The target is ubiquitin-related modifier 1 homolog 2 from Arabidopsis.

Target sequence, whose residues carry no prefix below: MQFTLEFGGGLELLCDSVKIHKVNINLLNDSDILTMKDLLSWVRTNLIKERPEMFMKGDTVRPGVLVLVNDCDWELSGQLDTTLEDKDVIVFISTLHGG

Starting antibody Fv, numbered sequentially along its heavy (H:) and light (L:) chains: VH: EVQLVQSGAEVKKPGASVKVSCKASGYTSEFYTDHWVRQAPGQGLEWIGGIAPIFGAPYYRRKFQGRVTMTADTSTSTVYMELSSLRSEDTAVYYCARTEHGEDWTPTGFQYWGQGTLVTVSS VL: DVQVTQSPSSLSASVGDRVTITCRSSQSLSFHRLLNSMSWYLHKPGKAPQLLIYDVSSLASGVPDRFSGSGSGTDFTLTISSLQPEDFATYYCLQKRHESDTFGQGTKVEIK

Predicted complex (target, then binder):
Amino acid sequence: MQFTLEFGGGLELLCDSVKIHKVNINLLNDSDILTMKDLLSWVRTNLIKERPEMFMKGDTVRPGVLVLVNDCDWELSGQLDTTLEDKDVIVFISTLHGG
Amino acid sequence: EVQLVQSGAEVKKPGASVKVSCKASGYTSEFYTDHWVRQAPGQGLEWIGGIAPIFGAPYYRRKFQGRVTMTADTSTSTVYMELSSLRSEDTAVYYCARTEHGEDWTPTGFQYWGQGTLVTVSS
Amino acid sequence: DVQVTQSPSSLSASVGDRVTITCRSSQSLSFHRLLNSMSWYLHKPGKAPQLLIYDVSSLASGVPDRFSGSGSGTDFTLTISSLQPEDFATYYCLQKRHESDTFGQGTKVEIK
């Protein structure tokens, strides 16, 4: 599956200052469902270069990080259980930069 | 409570730079953002920019982009604002301010303010 | 750039009067609450500004409950239900947007 991942509000600094990442995540089986939990695990391992606690706490994003899936707050689609589809756009925004 | 104490007044000539410090003391949240705000004589408040020291990267009002640099030294609990290429219209009182984030991340505005630093730019 | 217009620019009132100050934004605050907000400040000569209201309508710690905030979209108000002598000041709204904050031009409140 191919995704567009966007980082804002300073989170891009954790990823070599790259705001927009077009990534390809291969499923072991074509019938496998990829969830937001799976994506976050992949992002932590593959994109976060430093200070992972600024992005995640446990298996989810840190409090104060907004998560949008195709411009919709992930709370409306099940947070960690949100199922992802090919070409989805996922946005992570830290609200720390906004005073 | 957090207290913000700023460096003293400065007198500068046009074309120079000024660096104002803002030192925090007291209890502080793990997550906070520091801001700089100025008031020129007879004018209102003007937001210049902010910095979250844990990220170390500032963000500026477009008007100041290229002339302002904000930095943080977390070891001394101090943030700095440097304004370059000074003009007479940069004469103002410069305030630092802080937003502290609680667990629910309610946008709490500028809760704490420094006492202000007068910067005078004259030939 | 967002523009924030306060009205009136000044007013005179007596102790006990109800005072209303309005801010209008060129862009709506109907986006996500954590990215967009409105706050109100009191500023007296020779002193630092003081936070009165945050998150549109929440009263800041230590601020008397005669102060209240309301609004949505582009239009926001600060209300002082019964003006007191210590309320003589200039009042500012601040629109917070993601990585961009904008003050209104201020409203000077003078006590008759």
């Amino acid at each position: 599956m191919q995704f567009t991942l966007e980082f804002g509000g300073g989170l891009e600094l954790l990823c070599d200052s790259v705001k927009i990442h077009k990534v390809n995540i291969n499923l072991l089986n074509d019938s496998d469902i990829l969830t937001m939990k799976d994506l976050l695990s992949w992002v932590r391992t593959n994109l976060i270069k430093e200070r992972p606690e600024m992005f995640m706490k446990g298996d989810t994003v840190r409090p104060g990080v907004l998560v949008l899936v195709n411009d919709c707050d992930w709370e409306l689609s099940g947070q960690l259980d949100t199922t992802l589809e090919d070409k989805d756009v996922i946005v992570f925004i830290s609200t720390l930069h906004g005073g | 409570e957090v207290q913000l104490v700023q460096s003293g007044a400065e007198v500068k000539k046009p074309g120079a730079s000024v660096k104002v410090s803002c030192k925090a003391s007291g209890y502080t949240s793990e997550f906070y953002t520091d801001h700089w705000v100025r008031q020129a004589p007879g004018q209102g408040l003007e937001w210049i920019g902010g910095i979250a020291p844990i990220f170390g990267a500032p963000y500026y009002r477009r008007k100041f982009q290229g002339r302002v640099t904000m930095t943080a030294d977390t070891s001394t609990s101090t943030v700095y604002m440097e304004l370059s290429s000074l003009r007479s219209e940069d004469t103002a009182v410069y305030y630092c301010a802080r937003t502290e984030h609680g667990e629910d991340w309610t946008p709490t505005g500028f809760q704490y303010w420094g006492q202000g630093t007068l910067v005078t730019v004259s030939s | 750039d967002v523009q924030v217009t306060q009205s009136p620019s000044s007013l005179s009132a007596s102790v006990g009067d109800r005072v209303t100050i309005t801010c209008r934004s060129s862009q709506s605050l109907s986006f996500h609450r954590l990215l967009n907000s409105m706050s109100w400040y009191l500023h007296k000569p020779g002193k630092a500004p003081q936070l009165l209201i945050y998150d549109v309508s929440s009263l800041a710690s230590g601020v008397p409950d005669r102060f209240s905030g309301s609004g949505s979209g582009t239009d926001f108000t600060l209300t002082i239900s019964s003006l007191q002598p210590e309320d003589f000041a200039t009042y500012y709204c601040l629109q917070k947007r993601h990585e961009s904050d904008t003050f209104g031009q201020g409203t000077k409140v003078e006590i008759k």

All structures and outcomes here are computed predictions, not measurements.

Trial 1. A quick pass on H:W105M/L:S37T: it seems to hurt predicted binding. In the starting design, the broad indole of H:Trp105 in CDR-H3 lies against target Pro63, Gly64, Thr95 and Leu96, while L:Ser37 in CDR-L1 has no lasting contact. A thin, flexible methionine may cover that patch poorly, but the variant cannot be placed reliably and either replacement could be responsible. The start remains the running best.

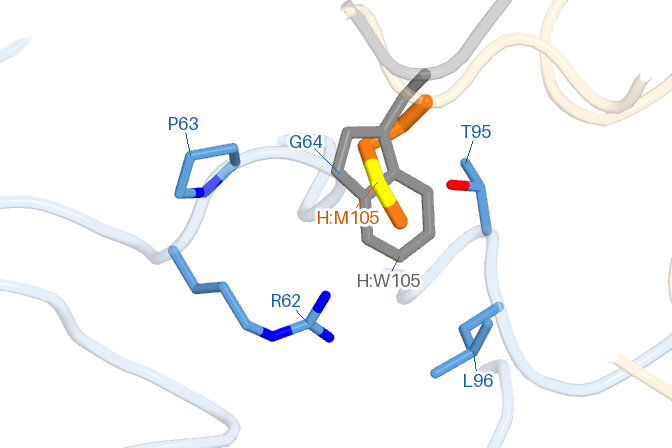
H:W105M beside target Pro63, Gly64, Thr95 and Leu96, with the old side chain gray, the new one orange and target residues blue. Here and below, any dashes link polar atoms that lie close in one sampled model; the text counts only contacts that most of the models share.

Trial 2. It would seem that H:Y59H/H:W105T leaves predicted affinity far lower. H:Tyr59 in CDR-H2 rests on target His97 and hydrogen-bonds to its backbone. Histidine has a shorter reach, and threonine offers only a fraction of tryptophan's surface. Both sites may suffer, though the new geometry is too uncertain to tell. Neither replacement is kept.

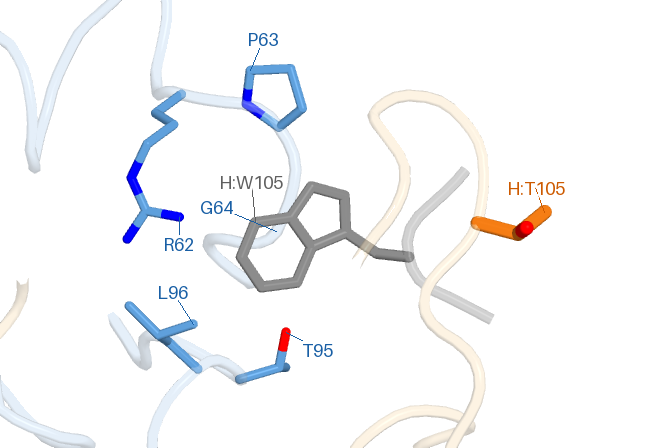
H:W105T laid onto the earlier design's pose, near target Pro63, Gly64, Thr95 and Leu96.

Trial 3. Logged H:Y32W/L:L35V. Predicted affinity: worsened. H:Tyr32 in CDR-H1 only grazes target Leu96, whereas L:Leu35 in CDR-L1 makes hydrophobic contact with target Leu66 and Ile93. Valine may fall short of that patch, or the bulkier tryptophan may disturb its own loop. No dependable complex emerges to separate these readings, and the start stands.

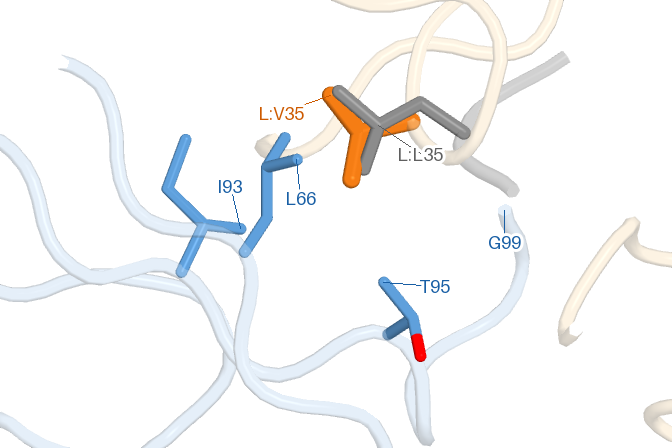
L:L35V with target Leu66, Ile93 and Thr95.

Trial 4. A quick pass on H:F55L/L:H98L: it seems to help modelled binding. In CDR-H2, H:Leu55 keeps the phenylalanine's contacts with target Met54 and Leu96 but gives up Gly10 and Ser94. In CDR-L3, L:His98 only skims target Gly9, Ile93 and Ser94, while L:Leu98 settles against Ile93, plausibly a better match for that aliphatic side chain. Elsewhere, H:His101 gains a hydrogen bond to the target's Leu96 backbone and H:Pro107 meets target Gly99. The credit belongs to the pair, which enters the running best.

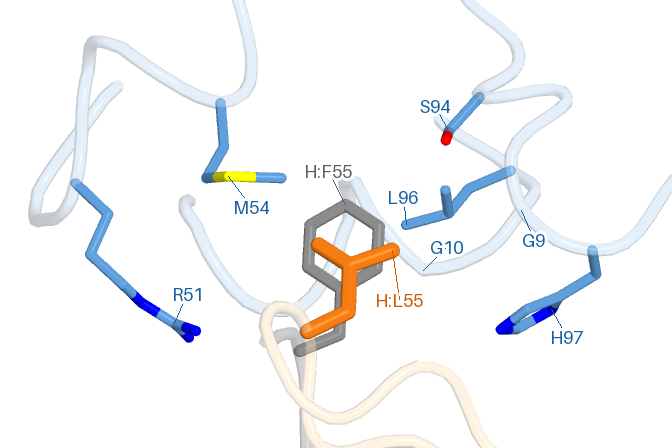
H:F55L with target Gly10, Met54, Ser94 and Leu96.

Trial 5. It would seem that L:K96H/L:L98F leaves expected affinity much lower. In the running best, these CDR-L3 positions touch target Gly99 and Ile93 respectively. Histidine lacks lysine's length and dependable positive charge, which may matter near the target's C-terminus, and a rigid phenyl ring may not fit where leucine does. The variant's contacts are unresolved, and it is dropped.

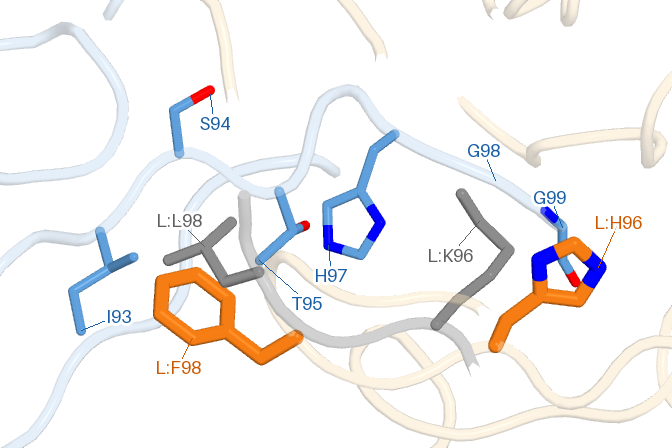
L:L98F and L:K96H with target Ile93, His97, Gly98 and Gly99.

Trial 6. Logged H:L55H/H:W105M. Computed affinity: sharply worsened. H:Leu55 sits on nonpolar target Met54 and Leu96, which probably suit a polar imidazole less well. H:Trp105 here both covers its patch and hydrogen-bonds to the backbone of target Pro63, a bond that methionine's side chain cannot donate. No trustworthy arrangement is found, and the trial 4 design stays.

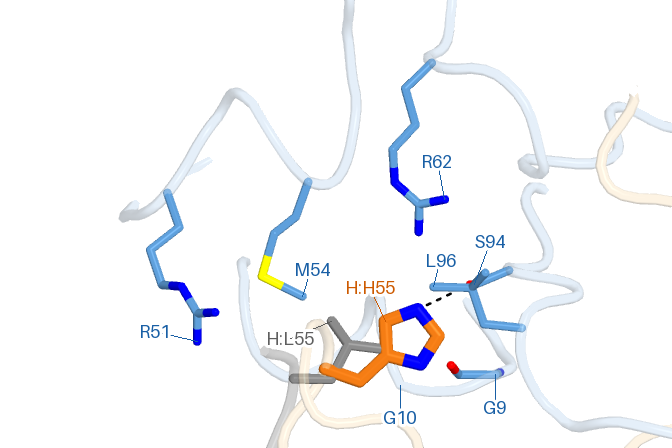
H:L55H with target Arg51, Met54 and Leu96.

Trial 7. A quick pass on H:W105S/L:L98Y: it seems to hurt predicted binding badly. Serine is too small to replace the indole over target Pro63, Gly64 and Leu96, and tyrosine brings bulk and a hydroxyl to the position facing target Ile93. The binding mode is uncertain. Both aromatic substitutes for L:Leu98 accompany large losses, though neither is tested alone. The running best is unchanged.

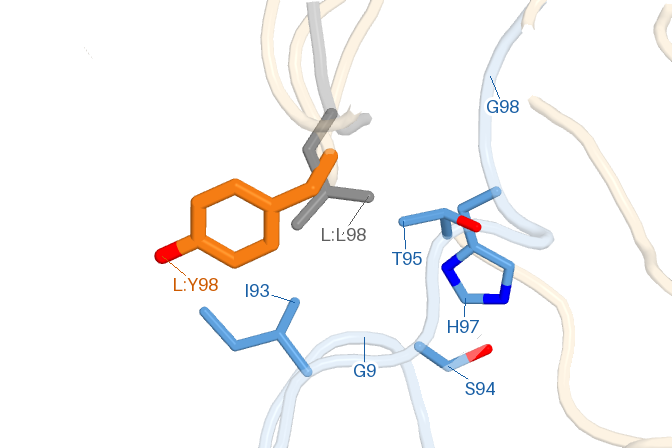
L:L98Y with target Gly9, Ile93 and Ser94.

Trial 8. It would seem that H:L55H/H:Y59R leaves modelled affinity lower. Histidine again displaces the leucine on target Met54 and Leu96, while a flexible, charged arginine replaces the ring that holds target His97. The new contacts cannot be read with confidence, but a loss with H:Trp105 intact suggests that CDR-H2 matters too. The pair is set aside.

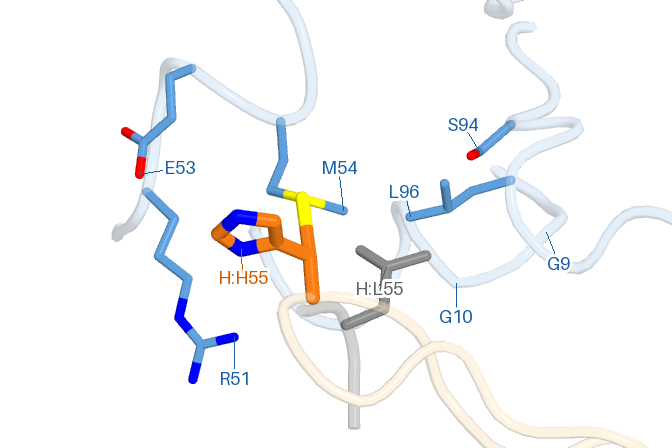
H:L55H with target Gly10, Glu53, Met54 and Leu96.

Trial 9. Logged H:T106E/H:P107N. Predicted affinity: improved. In CDR-H3, H:Asn107 keeps proline's contact with target Gly99 and adds a hydrogen bond to its backbone. Neither H:Thr106 nor H:Glu106 engages the target consistently. H:Trp105 gains a hydrogen bond to target Thr95, while H:His101 loses both its bond and its packing with target Leu96. The loop seems to resettle, through either replacement or both, and this becomes the running best.

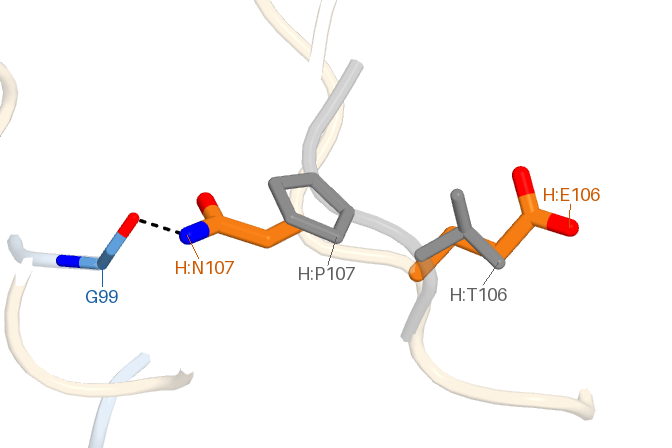
H:P107N and H:T106E with target Gly99.

Trial 10. A quick pass on H:G50S/H:A57Y: it seems to hurt computed binding severely. In CDR-H2, H:Gly50 has no persistent target contact, and H:Ala57 hydrogen-bonds through its backbone to target His97. Both replacements add bulk and might distort the loop, but no reliable placement is available to show it. The trial 9 design holds.

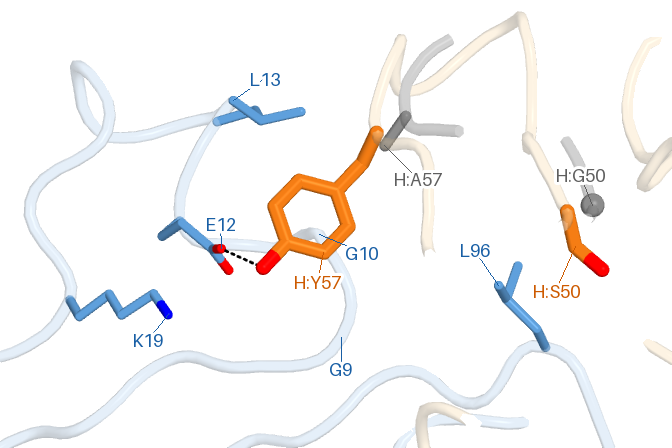
H:A57Y and H:G50S with target Gly9, Gly10, Leu13 and Leu96.

Trial 11. It would seem that H:I54S/H:A57Y leaves predicted affinity about where it was. H:Ser54 in CDR-H2 preserves isoleucine's backbone hydrogen bond to target Arg51 and its contact with Met54. H:Tyr57 trades the backbone bond for packing against target Gly9, Gly10, Leu13 and His97. H:Leu55 reaches target Leu14, and L:Leu98 and L:Glu99 reach His97, but H:Phe31 leaves Leu96. These exchanges bring no clear gain and are not kept. Since tyrosine is tolerated here, H:G50S is the likelier cause of the trial 10 loss.

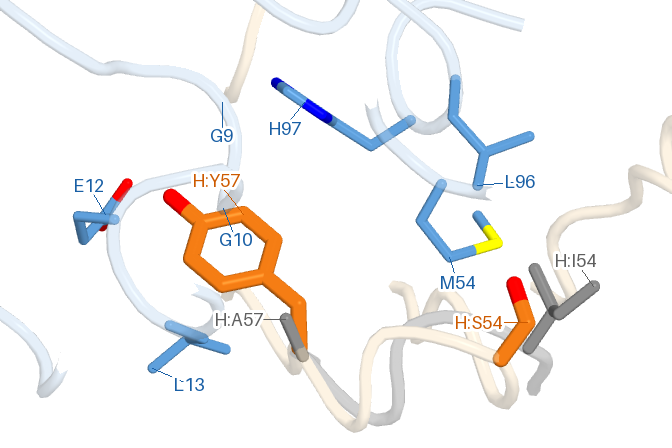
H:A57Y and H:I54S with target Gly9, Gly10, Leu13, Met54 and His97.

Trial 12. Logged H:L55I/H:W105V. Expected affinity: worsened. H:Leu55 has a backbone hydrogen bond to target Arg51 and presses on Met54 and Leu96, whereas H:Ile55 makes only glancing contacts. H:Val105 retains target Gly64 but loses Pro63, Leu96 and the bond to Thr95. H:Phe31 exchanges target Met54 for Pro63, and H:His101 returns to Leu96. Both replaced sites loosen, suggesting that hydrophobicity is insufficient without suitable shape and reach. The running best stays.

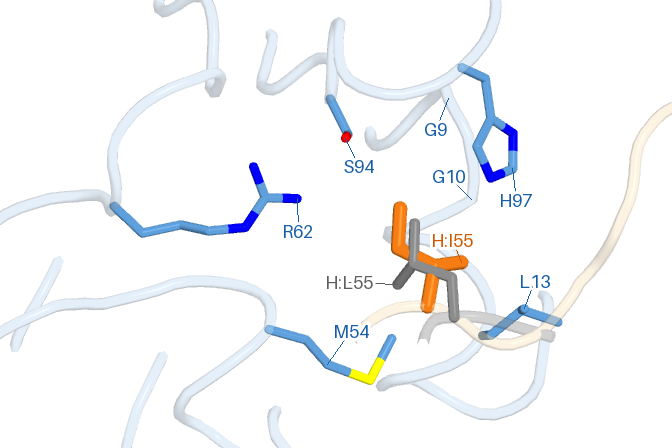
H:L55I with target Gly10, Leu13, Met54 and Ser94.

Trial 13. A quick pass on H:T33S/H:N107P: it seems to help predicted binding greatly. H:Ser33 in CDR-H1 keeps threonine's hydrogen bond to the target's Leu96 backbone. The restored H:Pro107 touches target Gly99 without asparagine's bond. CDR-H2 gains packing, with H:Ala52 on target His97, H:Ile54 on Leu96 and H:Leu55 on Gly10. Meanwhile H:Phe31 loses target Met54 and Arg62, and H:Trp105 its bond to Thr95. Removing a methyl group may let the target's tail seat more closely, and proline may stiffen CDR-H3, but the contacts do not clearly explain so large a gain. Both replacements enter the running best.

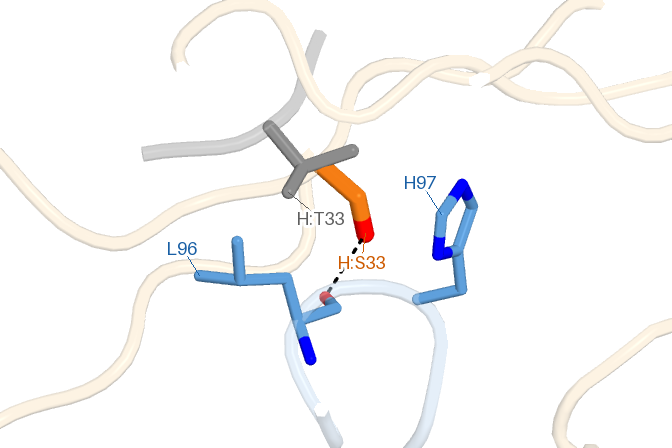
H:T33S with target Leu96 and His97.

Trial 14. It would seem that H:W105I/L:H32Y leaves computed affinity far lower. Isoleucine probably cannot span target Pro63, Gly64, Thr95 and Leu96 as the indole does. In CDR-L1, L:His32 leans on target Leu66, where a longer tyrosine could crowd the interface. The complex is too poorly defined to check either idea, and the pair is discarded.

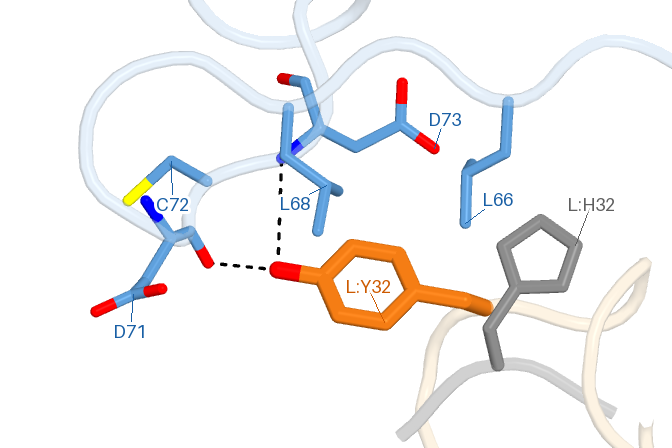
L:H32Y with target Leu66, Asp71 and Asp73.

Trial 15. Logged H:H101V/L:K96Q. Predicted affinity: greatly worsened. H:His101 in CDR-H3 touches target Leu96 and hydrogen-bonds to its backbone, while L:Lys96 bonds to the backbone of target His97 and runs along Gly98 and Gly99. Valine's side chain cannot hydrogen-bond, and glutamine is shorter than lysine and uncharged. A looser hold on the tail is plausible, though the variant has no credible bound structure. Neither replacement is kept.

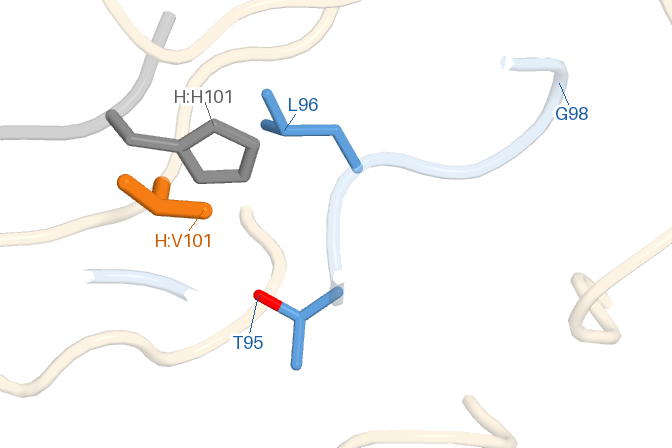
H:H101V with target Thr95, Leu96 and Gly98.

The overall best is the trial 13 design, which carries H:T33S/H:F55L/H:T106E/L:H98L and is predicted to bind far better than the start, with a confidently modelled interface.

Final sequence: VH: EVQLVQSGAEVKKPGASVKVSCKASGYTSEFYSDHWVRQAPGQGLEWIGGIAPILGAPYYRRKFQGRVTMTADTSTSTVYMELSSLRSEDTAVYYCARTEHGEDWEPTGFQYWGQGTLVTVSS VL: DVQVTQSPSSLSASVGDRVTITCRSSQSLSFHRLLNSMSWYLHKPGKAPQLLIYDVSSLASGVPDRFSGSGSGTDFTLTISSLQPEDFATYYCLQKRLESDTFGQGTKVEIK

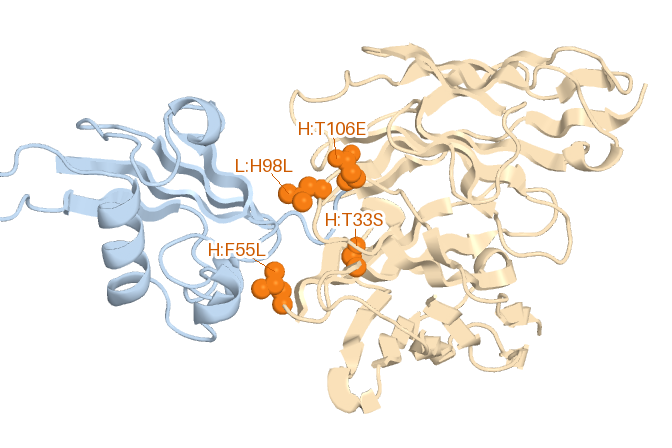
The whole final complex, with the target pale blue, the binder pale orange and side chains that differ from the start as orange spheres.

The predictions favor a binder that surrounds the target's C-terminal tail, Thr95 to Gly99, and supplies hydrogen bonds to its backbone. A small hydroxyl at H:Ser33 and a polar ring at H:His101 serve target Leu96, and the long, positive L:Lys96 serves His97. The backbones of H:Thr108, H:Gly109 and L:Leu34 hold target Gly99, with H:Pro107 alongside.

Around the tail, they favor well-fitted nonpolar surfaces. These are the large aromatic H:Trp105 across target Pro63, Gly64, Thr95 and Leu96, the aliphatic H:Leu55 on Met54 and Leu96, L:Leu35 and L:Leu98 at Ile93, and the ring of H:Tyr59 by Gly9 and His97. H:Ile54 and H:Ala57 appear more tolerant of change.

Replacements always come in pairs here, so preferences at single positions remain inferences. The most consistent warning is against shrinking H:Trp105. The predictions also disfavor designs that replace L:Lys96 or H:Tyr59, exchange H:Leu55 for histidine or isoleucine, or exchange L:Leu98 for phenylalanine or tyrosine. More tentatively, they favor leaving H:Gly50 without a side chain.